# Editing a nanobody against a Streptomyces S1 motif protein

The target is an S1 motif domain-containing protein from Streptomyces, possibly one domain of a longer chain. The site spans strands, helices and loops, mixing nonpolar patches with charged side chains.

Target sequence: MTFSDHQELDVTVVAVAPVGARVEVGGVAGFIDQVMHASWWDESVAPPRIGDEIHVVVLDADREPPRMSALQRDIEIAQRLRGTRSV

Starting nanobody: QVQLQESGGGLVQPGGSLRLSCAASGDDLSKYDMGWYRQAPGHQRELVAVKFSETISFYTESVKGRFTISRDNARKMVYLQMNSLKPEDTAVYYCNALLVAFPGAGIEAYNYWGQGTQVTVSS

A model of the two together, with the target as the first chain:
Amino acid sequence: MTFSDHQELDVTVVAVAPVGARVEVGGVAGFIDQVMHASWWDESVAPPRIGDEIHVVVLDADREPPRMSALQRDIEIAQRLRGTRSV
Amino acid sequence: QVQLQESGGGLVQPGGSLRLSCAASGDDLSKYDMGWYRQAPGHQRELVAVKFSETISFYTESVKGRFTISRDNARKMVYLQMNSLKPEDTAVYYCNALLVAFPGAGIEAYNYWGQGTQVTVSS
């Protein structure tokens, strides 16, 4: 499975570190930096925990590991980039 | 392993500008999330900015619109342009390189730091 930039996915947290979380879907992995999760911005939001299911957007599919965001603002930007052109 | 050296700090009046530079050596910079942290006396080191890719950057709220991080992988340089400086920006600024790896089923993270450069904003 390959990801494209701006693609939205539902992923599962499989490992955590202070700097962020490893997530997986369909045998493919990605990284969510701590600043790309709502818990960085809102103290009432718990940090990612193993087993959490998170809606994300791909920021950079070509990085190793791929970079993703769980921030609503990044999801909305990607939706605009994918959907602003009428077919 | 990557080695980092900062430069460009100094004394500046409020409203002024400085450009910090970070020279990297010893590895391919494209592997890393490059960033700047700062530490004021009596405070913990805080994240200021990260350059995740050519197009994707993070900034802490207090510096948005005033600071710009950039990187030049070919020259192994990272920069922090600091405009509209305030006394609250006074700190030692550290260049940081973060390498994230997925060994097996896990996650490992490696941070590399420079020695820091002092920025002082005082009237």

Numbering is sequential along each chain and follows no antibody scheme. The binder's CDR3 covers the target's Val19, Arg22 and Phe31, its CDR2 lies against Val35, Met36, Trp40 and Trp41, and its CDR1 reaches Arg63 and Arg67. Every structure and binding effect here is computed, not measured. Each step edits the best design so far, called the incumbent.

## 1. F58L and G104P

Binder Phe58 rests on target Val35, Trp40 and Trp41, while Gly104 makes a backbone hydrogen bond to target Arg22. With F58L and G104P applied, binding is presumably maintained, and neither edit is kept. Leu58 trades Trp40 for target Met36 and Arg73, and binder Pro103 takes over the Arg22 bond, so gains may offset losses.

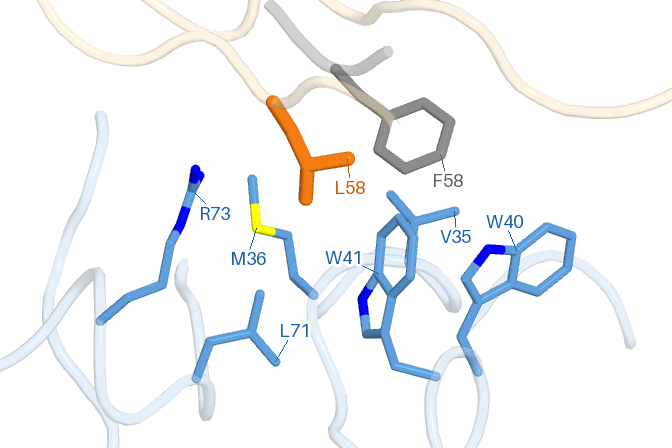
F58L beside target Val35, Trp40 and Trp41, with the old side chain gray, the new one orange and target residues blue. In every panel, a dashed line is a polar contact in that particular model; the text follows the consensus of the predictions, so the two can differ.

## 2. L98V

Leu98, in CDR3, leans on target Val19. My guess from the prediction is that L98V greatly weakens binding, so leucine stays. Val98 has no stable contact, and binder Phe102 and Gly106 also lose interactions. Leucine may help hold the loop in position.

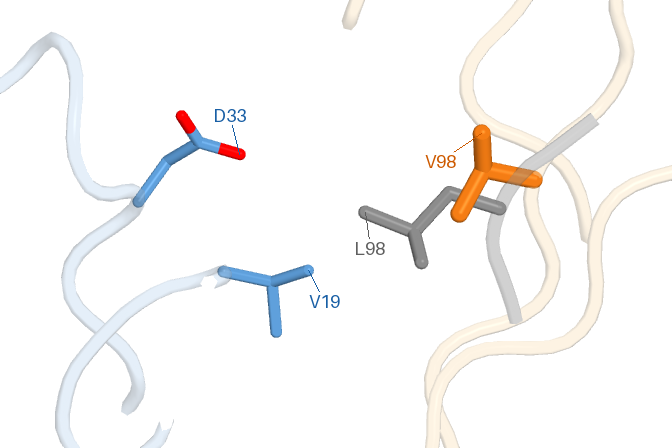
L98V near target Val19 and Asp33.

## 3. I56K and F102Y

Ile56, in CDR2, touches target Leu59, and Phe102, in CDR3, nestles among target Arg22, Ala29, Gly30, Phe31 and Pro65. For I56K with F102Y, predicted binding is far lower, and both are dropped. The binder cannot be placed reliably. Both edits add polarity at packed positions, and either could be responsible.

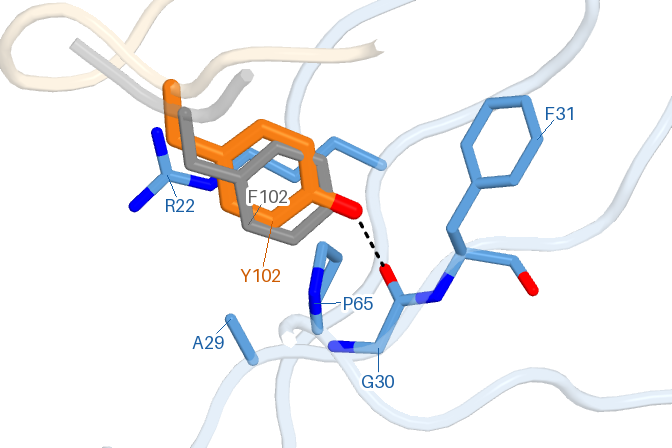
F102Y among target Arg22, Phe31 and Pro65.

## 4. A101R and A105G

In CDR3, Ala101 has no stable partner and Ala105 grazes target Ala15 and Arg22. Once A101R and A105G are introduced, the modelled interaction weakens, so the incumbent stands. Arg101 finds no partner, Gly105 remains peripheral, and binder Ile107 shifts from target Phe31 to Ala21. These small changes do not clearly explain the loss.

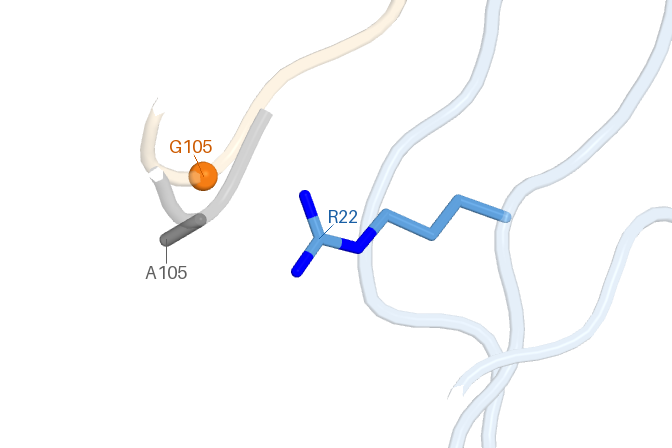
A105G beside target Arg22.

## 5. Y59R and F102W

Binder Tyr59 brushes target Trp41, and Phe102 occupies its niche by target Phe31. Introduced into the incumbent, Y59R and F102W produce a large predicted loss in binding and are discarded. No dependable arrangement emerges. Tryptophan may be too bulky, although the new arginine could also be at fault.

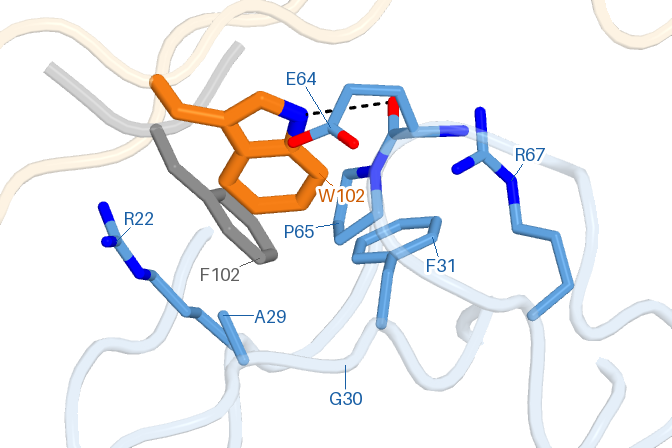
F102W among target Arg22, Phe31, Pro65 and Arg67.

## 6. F52N

Phe52, in CDR2, covers target Asp33, Val35 and Met36 and makes a backbone hydrogen bond to Arg63. With F52N applied, binding is expected to fall, so phenylalanine stays. Asn52 keeps the bond but loses the packing, suggesting that the ring's broad nonpolar face matters.

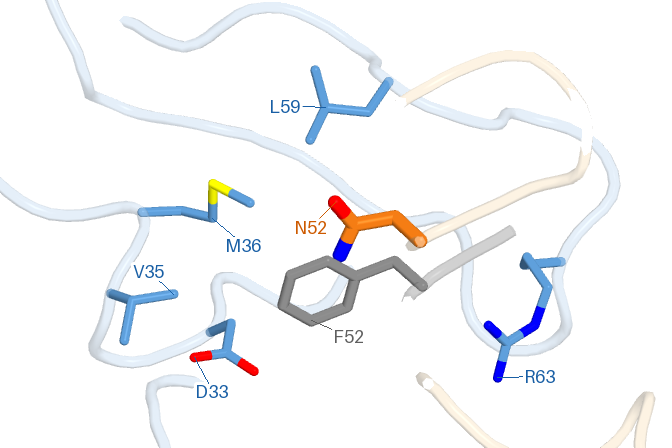
F52N near target Asp33, Val35, Met36 and Arg63.

## 7. Y32L and I107R

Tyr32, in CDR1, skims target Arg63, while binder Ile107 sits against target Ala15, Val16, Ala17, Arg22 and Phe31. My reading of the prediction is that Y32L with I107R sharply weakens binding, and neither is kept. The complex is too uncertain to assign contacts. Arginine may suit this mostly nonpolar patch beside Arg22 poorly, but its effect is not isolated.

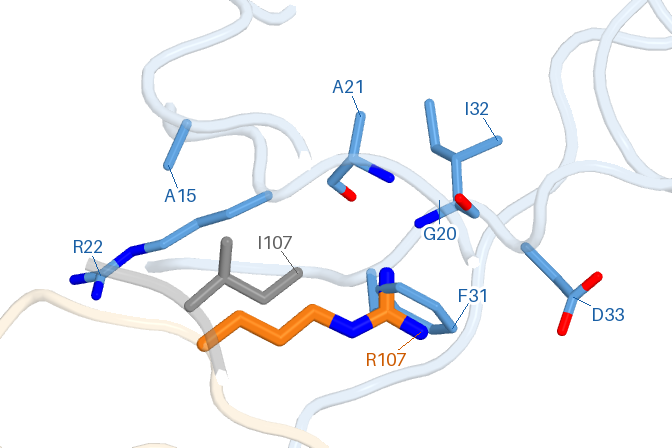
I107R laid onto the earlier design's pose, near target Ala15, Arg22 and Phe31.

## 8. D33Y

Binder Asp33 forms salt bridges with target Arg63 and Arg67, despite lying near the target's own Asp33. For D33Y, computed binding is much lower, so aspartate stays. The variant has no trustworthy placement. Losing both salt bridges while adding bulk probably outweighs any relief from charge repulsion.

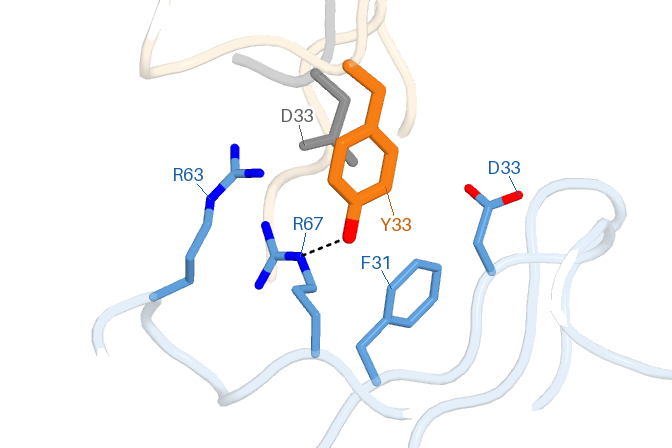
Binder D33Y facing target Phe31, Asp33, Arg63 and Arg67.

## 9. N111W

Asn111, in CDR3, just reaches target Val19. Once N111W is introduced, the predicted interaction persists about unaltered, and the incumbent stands. Trp111 settles onto Val19, while binder Ile107 exchanges target Phe31 for Ala21. An added contact need not bring a net gain.

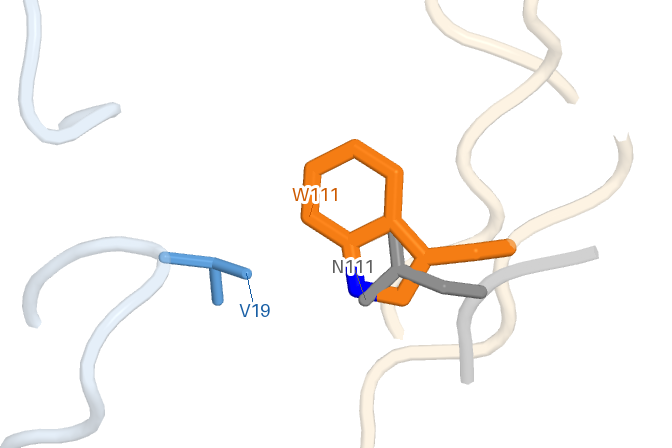
N111W beside target Val19.

## 10. L98I

Binder Leu98 lies against target Val19. Introduced into the incumbent, L98I produces a large loss in modelled binding and is dropped. Ile98 makes no lasting contact, and binder Phe102 loses target Ala29 and Gly30. Isoleucine matches leucine in size but, like valine, branches next to the backbone, so shape is the likely problem.

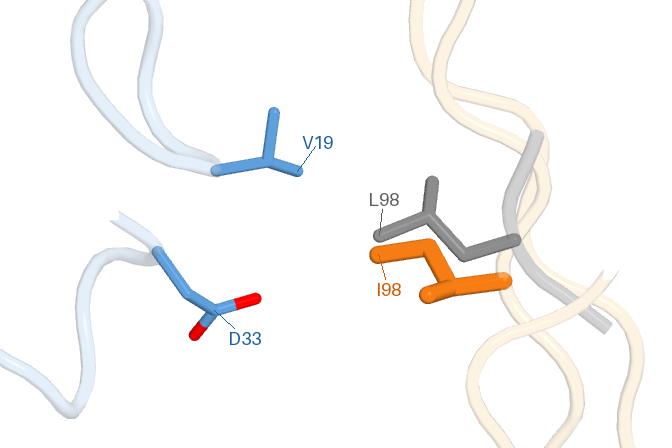
L98I near target Val19 and Asp33.

## 11. F52R

Binder Phe52 spans target Asp33, Val35 and Met36. With F52R applied, predicted binding is reduced, and the edit is set aside. Arg52 forms a salt bridge with target Asp33 and retains Met36, but both it and binder Phe58 lose Val35. The charge pair apparently cannot replace the ring's packing.

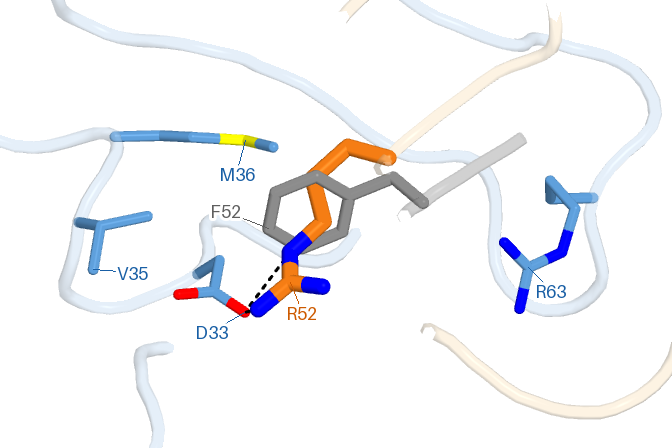
F52R near target Asp33, Val35 and Met36.

## 12. T55I and P103V

Thr55, in CDR2, has no consistent contact, and Pro103, in CDR3, grazes target Arg22. My guess from the prediction is that T55I with P103V strengthens binding, and this variant becomes the incumbent. Ile55 lightly touches target His6, Ile77 and Leu81, Val103 still grazes Arg22, and binder Ile107 adds target Ala21. Extending nonpolar surface toward the helix bearing Ile77 may help, though neither edit can take sole credit.

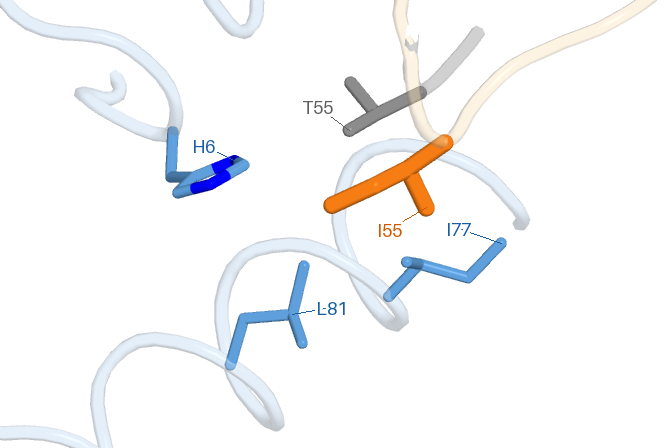
T55I near target His6, Ile77 and Leu81, with the old binder laid onto the new pose.

## 13. I56F

Binder Ile56 now contacts target Leu59, Asp74 and Ile77. For I56F, predicted binding is higher, and the edit joins the incumbent. Phe56 keeps those partners and adds target His6. The larger ring probably fills the space between strand and helix more completely.

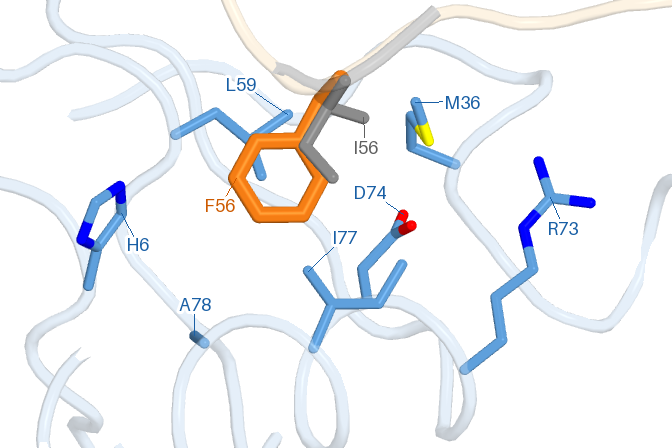
I56F among target His6, Leu59, Asp74 and Ile77.

## 14. V100W

Val100, in CDR3, fits against target Phe31 and Pro65. Once V100W is introduced, the modelled interaction weakens greatly, so valine stays. Trp100 adds target Arg67, but binder Phe102 loses target Gly30, Gly106 loses its bond to target Arg22, and framework Glu61 leaves target Trp41. The bulky ring may push the binder out of register.

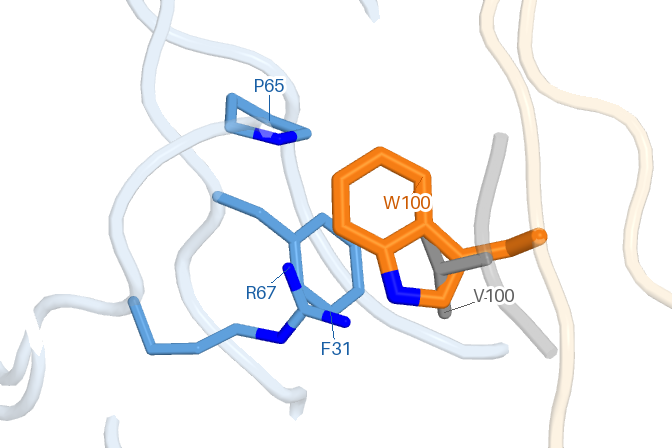
V100W against target Phe31, Pro65 and Arg67.

## 15. S53G

Ser53, in CDR2, lightly touches target Leu59 and Asp60. Introduced into the incumbent, S53G produces a predicted loss in binding and is discarded. Gly53 brushes only Asp60. So small a contact change explains little, though glycine might loosen the loop.

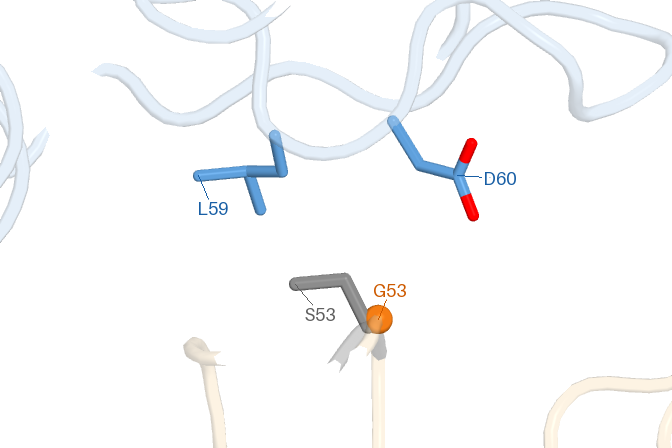
S53G beside target Leu59 and Asp60.

## 16. V100Q and F102A

Binder Val100 and Phe102 share target Phe31 and Pro65. With V100Q and F102A applied, binding is expected to drop steeply, and neither is kept. The binder's position becomes uncertain. Removing a ring and adding a polar amide plausibly dismantles this nonpolar cluster, but their effects cannot be separated.

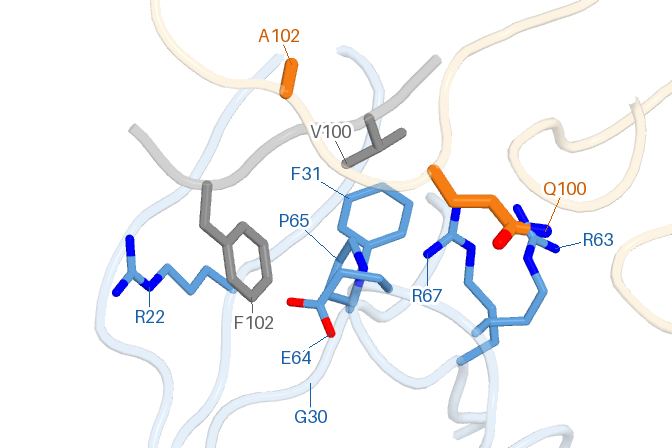
F102A and V100Q laid onto the earlier design's pose, near target Arg22, Phe31 and Pro65.

## 17. Y32I and I107L

Binder Tyr32 skims target Arg63, and Ile107 covers target Ala15, Val16, Ala17, Ala21 and Arg22. I expect from the prediction that Y32I with I107L weakens binding, so the incumbent stands. Ile32 gains a backbone hydrogen bond to Arg63, while Leu107 trades Ala15 and Val16 for target Phe31. Poorer coverage of that strand may outweigh several contacts gained elsewhere, though either edit could contribute.

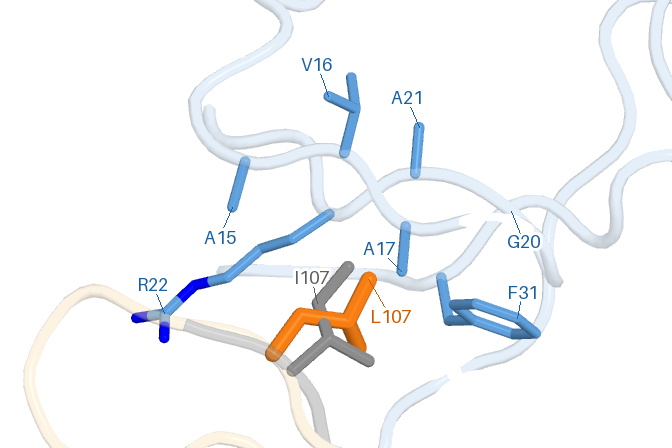
I107L among target Ala15, Val16, Ala17, Arg22 and Phe31.

## 18. S30G

Ser30, in CDR1, makes a backbone hydrogen bond to target Arg63. For S30G, computed binding is about steady, and the edit is not adopted. Gly30 keeps the bond, which apparently needs no serine side chain.

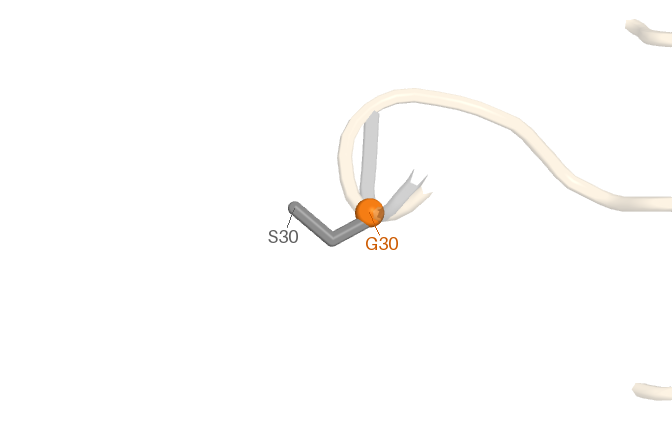
S30G, with no target residue close enough to be drawn.

## 19. F52E and S57F

Binder Phe52 rests on target Asp33, Val35 and Met36, while Ser57 brushes target Met36 and Arg73. Once F52E and S57F are introduced, the predicted interaction weakens severely, and both are dropped. Glu52 loses Val35 and brings negative charge near target Asp33, Phe57 only grazes Arg73, and binder Ser30 loses its bond to target Arg63. Repulsion and lost packing are plausible causes, although S57F may contribute.

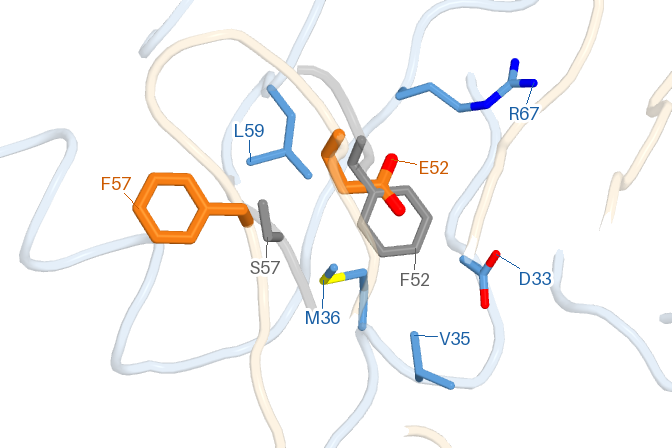
F52E and S57F near target Asp33, Val35 and Met36.

## The resulting design and what the target favors

The best design carries T55I, I56F and P103V, and its predicted binding is far better than the starting design's.

Final sequence: QVQLQESGGGLVQPGGSLRLSCAASGDDLSKYDMGWYRQAPGHQRELVAVKFSEIFSFYTESVKGRFTISRDNARKMVYLQMNSLKPEDTAVYYCNALLVAFVGAGIEAYNYWGQGTQVTVSS

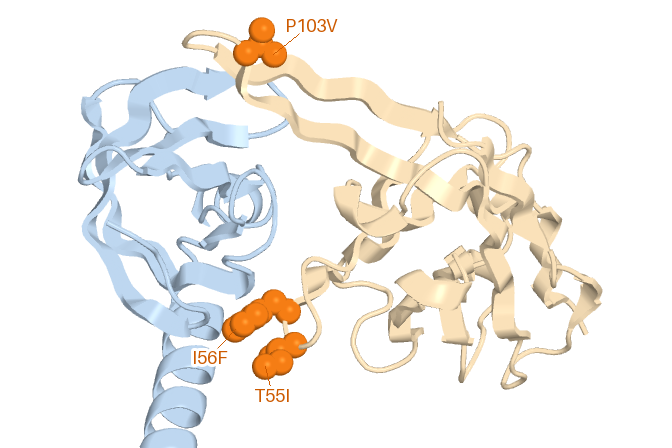
The whole final complex, with the target pale blue, the binder pale orange and side chains that differ from the start as orange spheres.

In CDR2, the predictions favor broad nonpolar side chains: Phe52 over target Val35 and Met36, and Phe56 among target His6, Leu59 and Ile77. Ile55, resting on target Leu81 in the final complex, is supported only together with binder Val103. Binder Phe58 covers target Trp40 and Trp41, though leucine is tolerated there alongside G104P.

In CDR3, they favor precise shape: Val100 and Phe102 against target Phe31 and Pro65, Ile107 along the target's Ala15 strand, and backbone hydrogen bonds to target Arg22. Binder Leu98 is preferred over valine or isoleucine, even though its contact with target Val19 does not persist in the final complex. In CDR1, they favor acidic Asp33 facing target Arg63 and Arg67.

The predictions argue against polar or charged residues at binder position 52, glycine at 53 and tryptophan at 100. Replacing Phe102 or Ile107 also looks risky, although that evidence comes entirely from paired edits.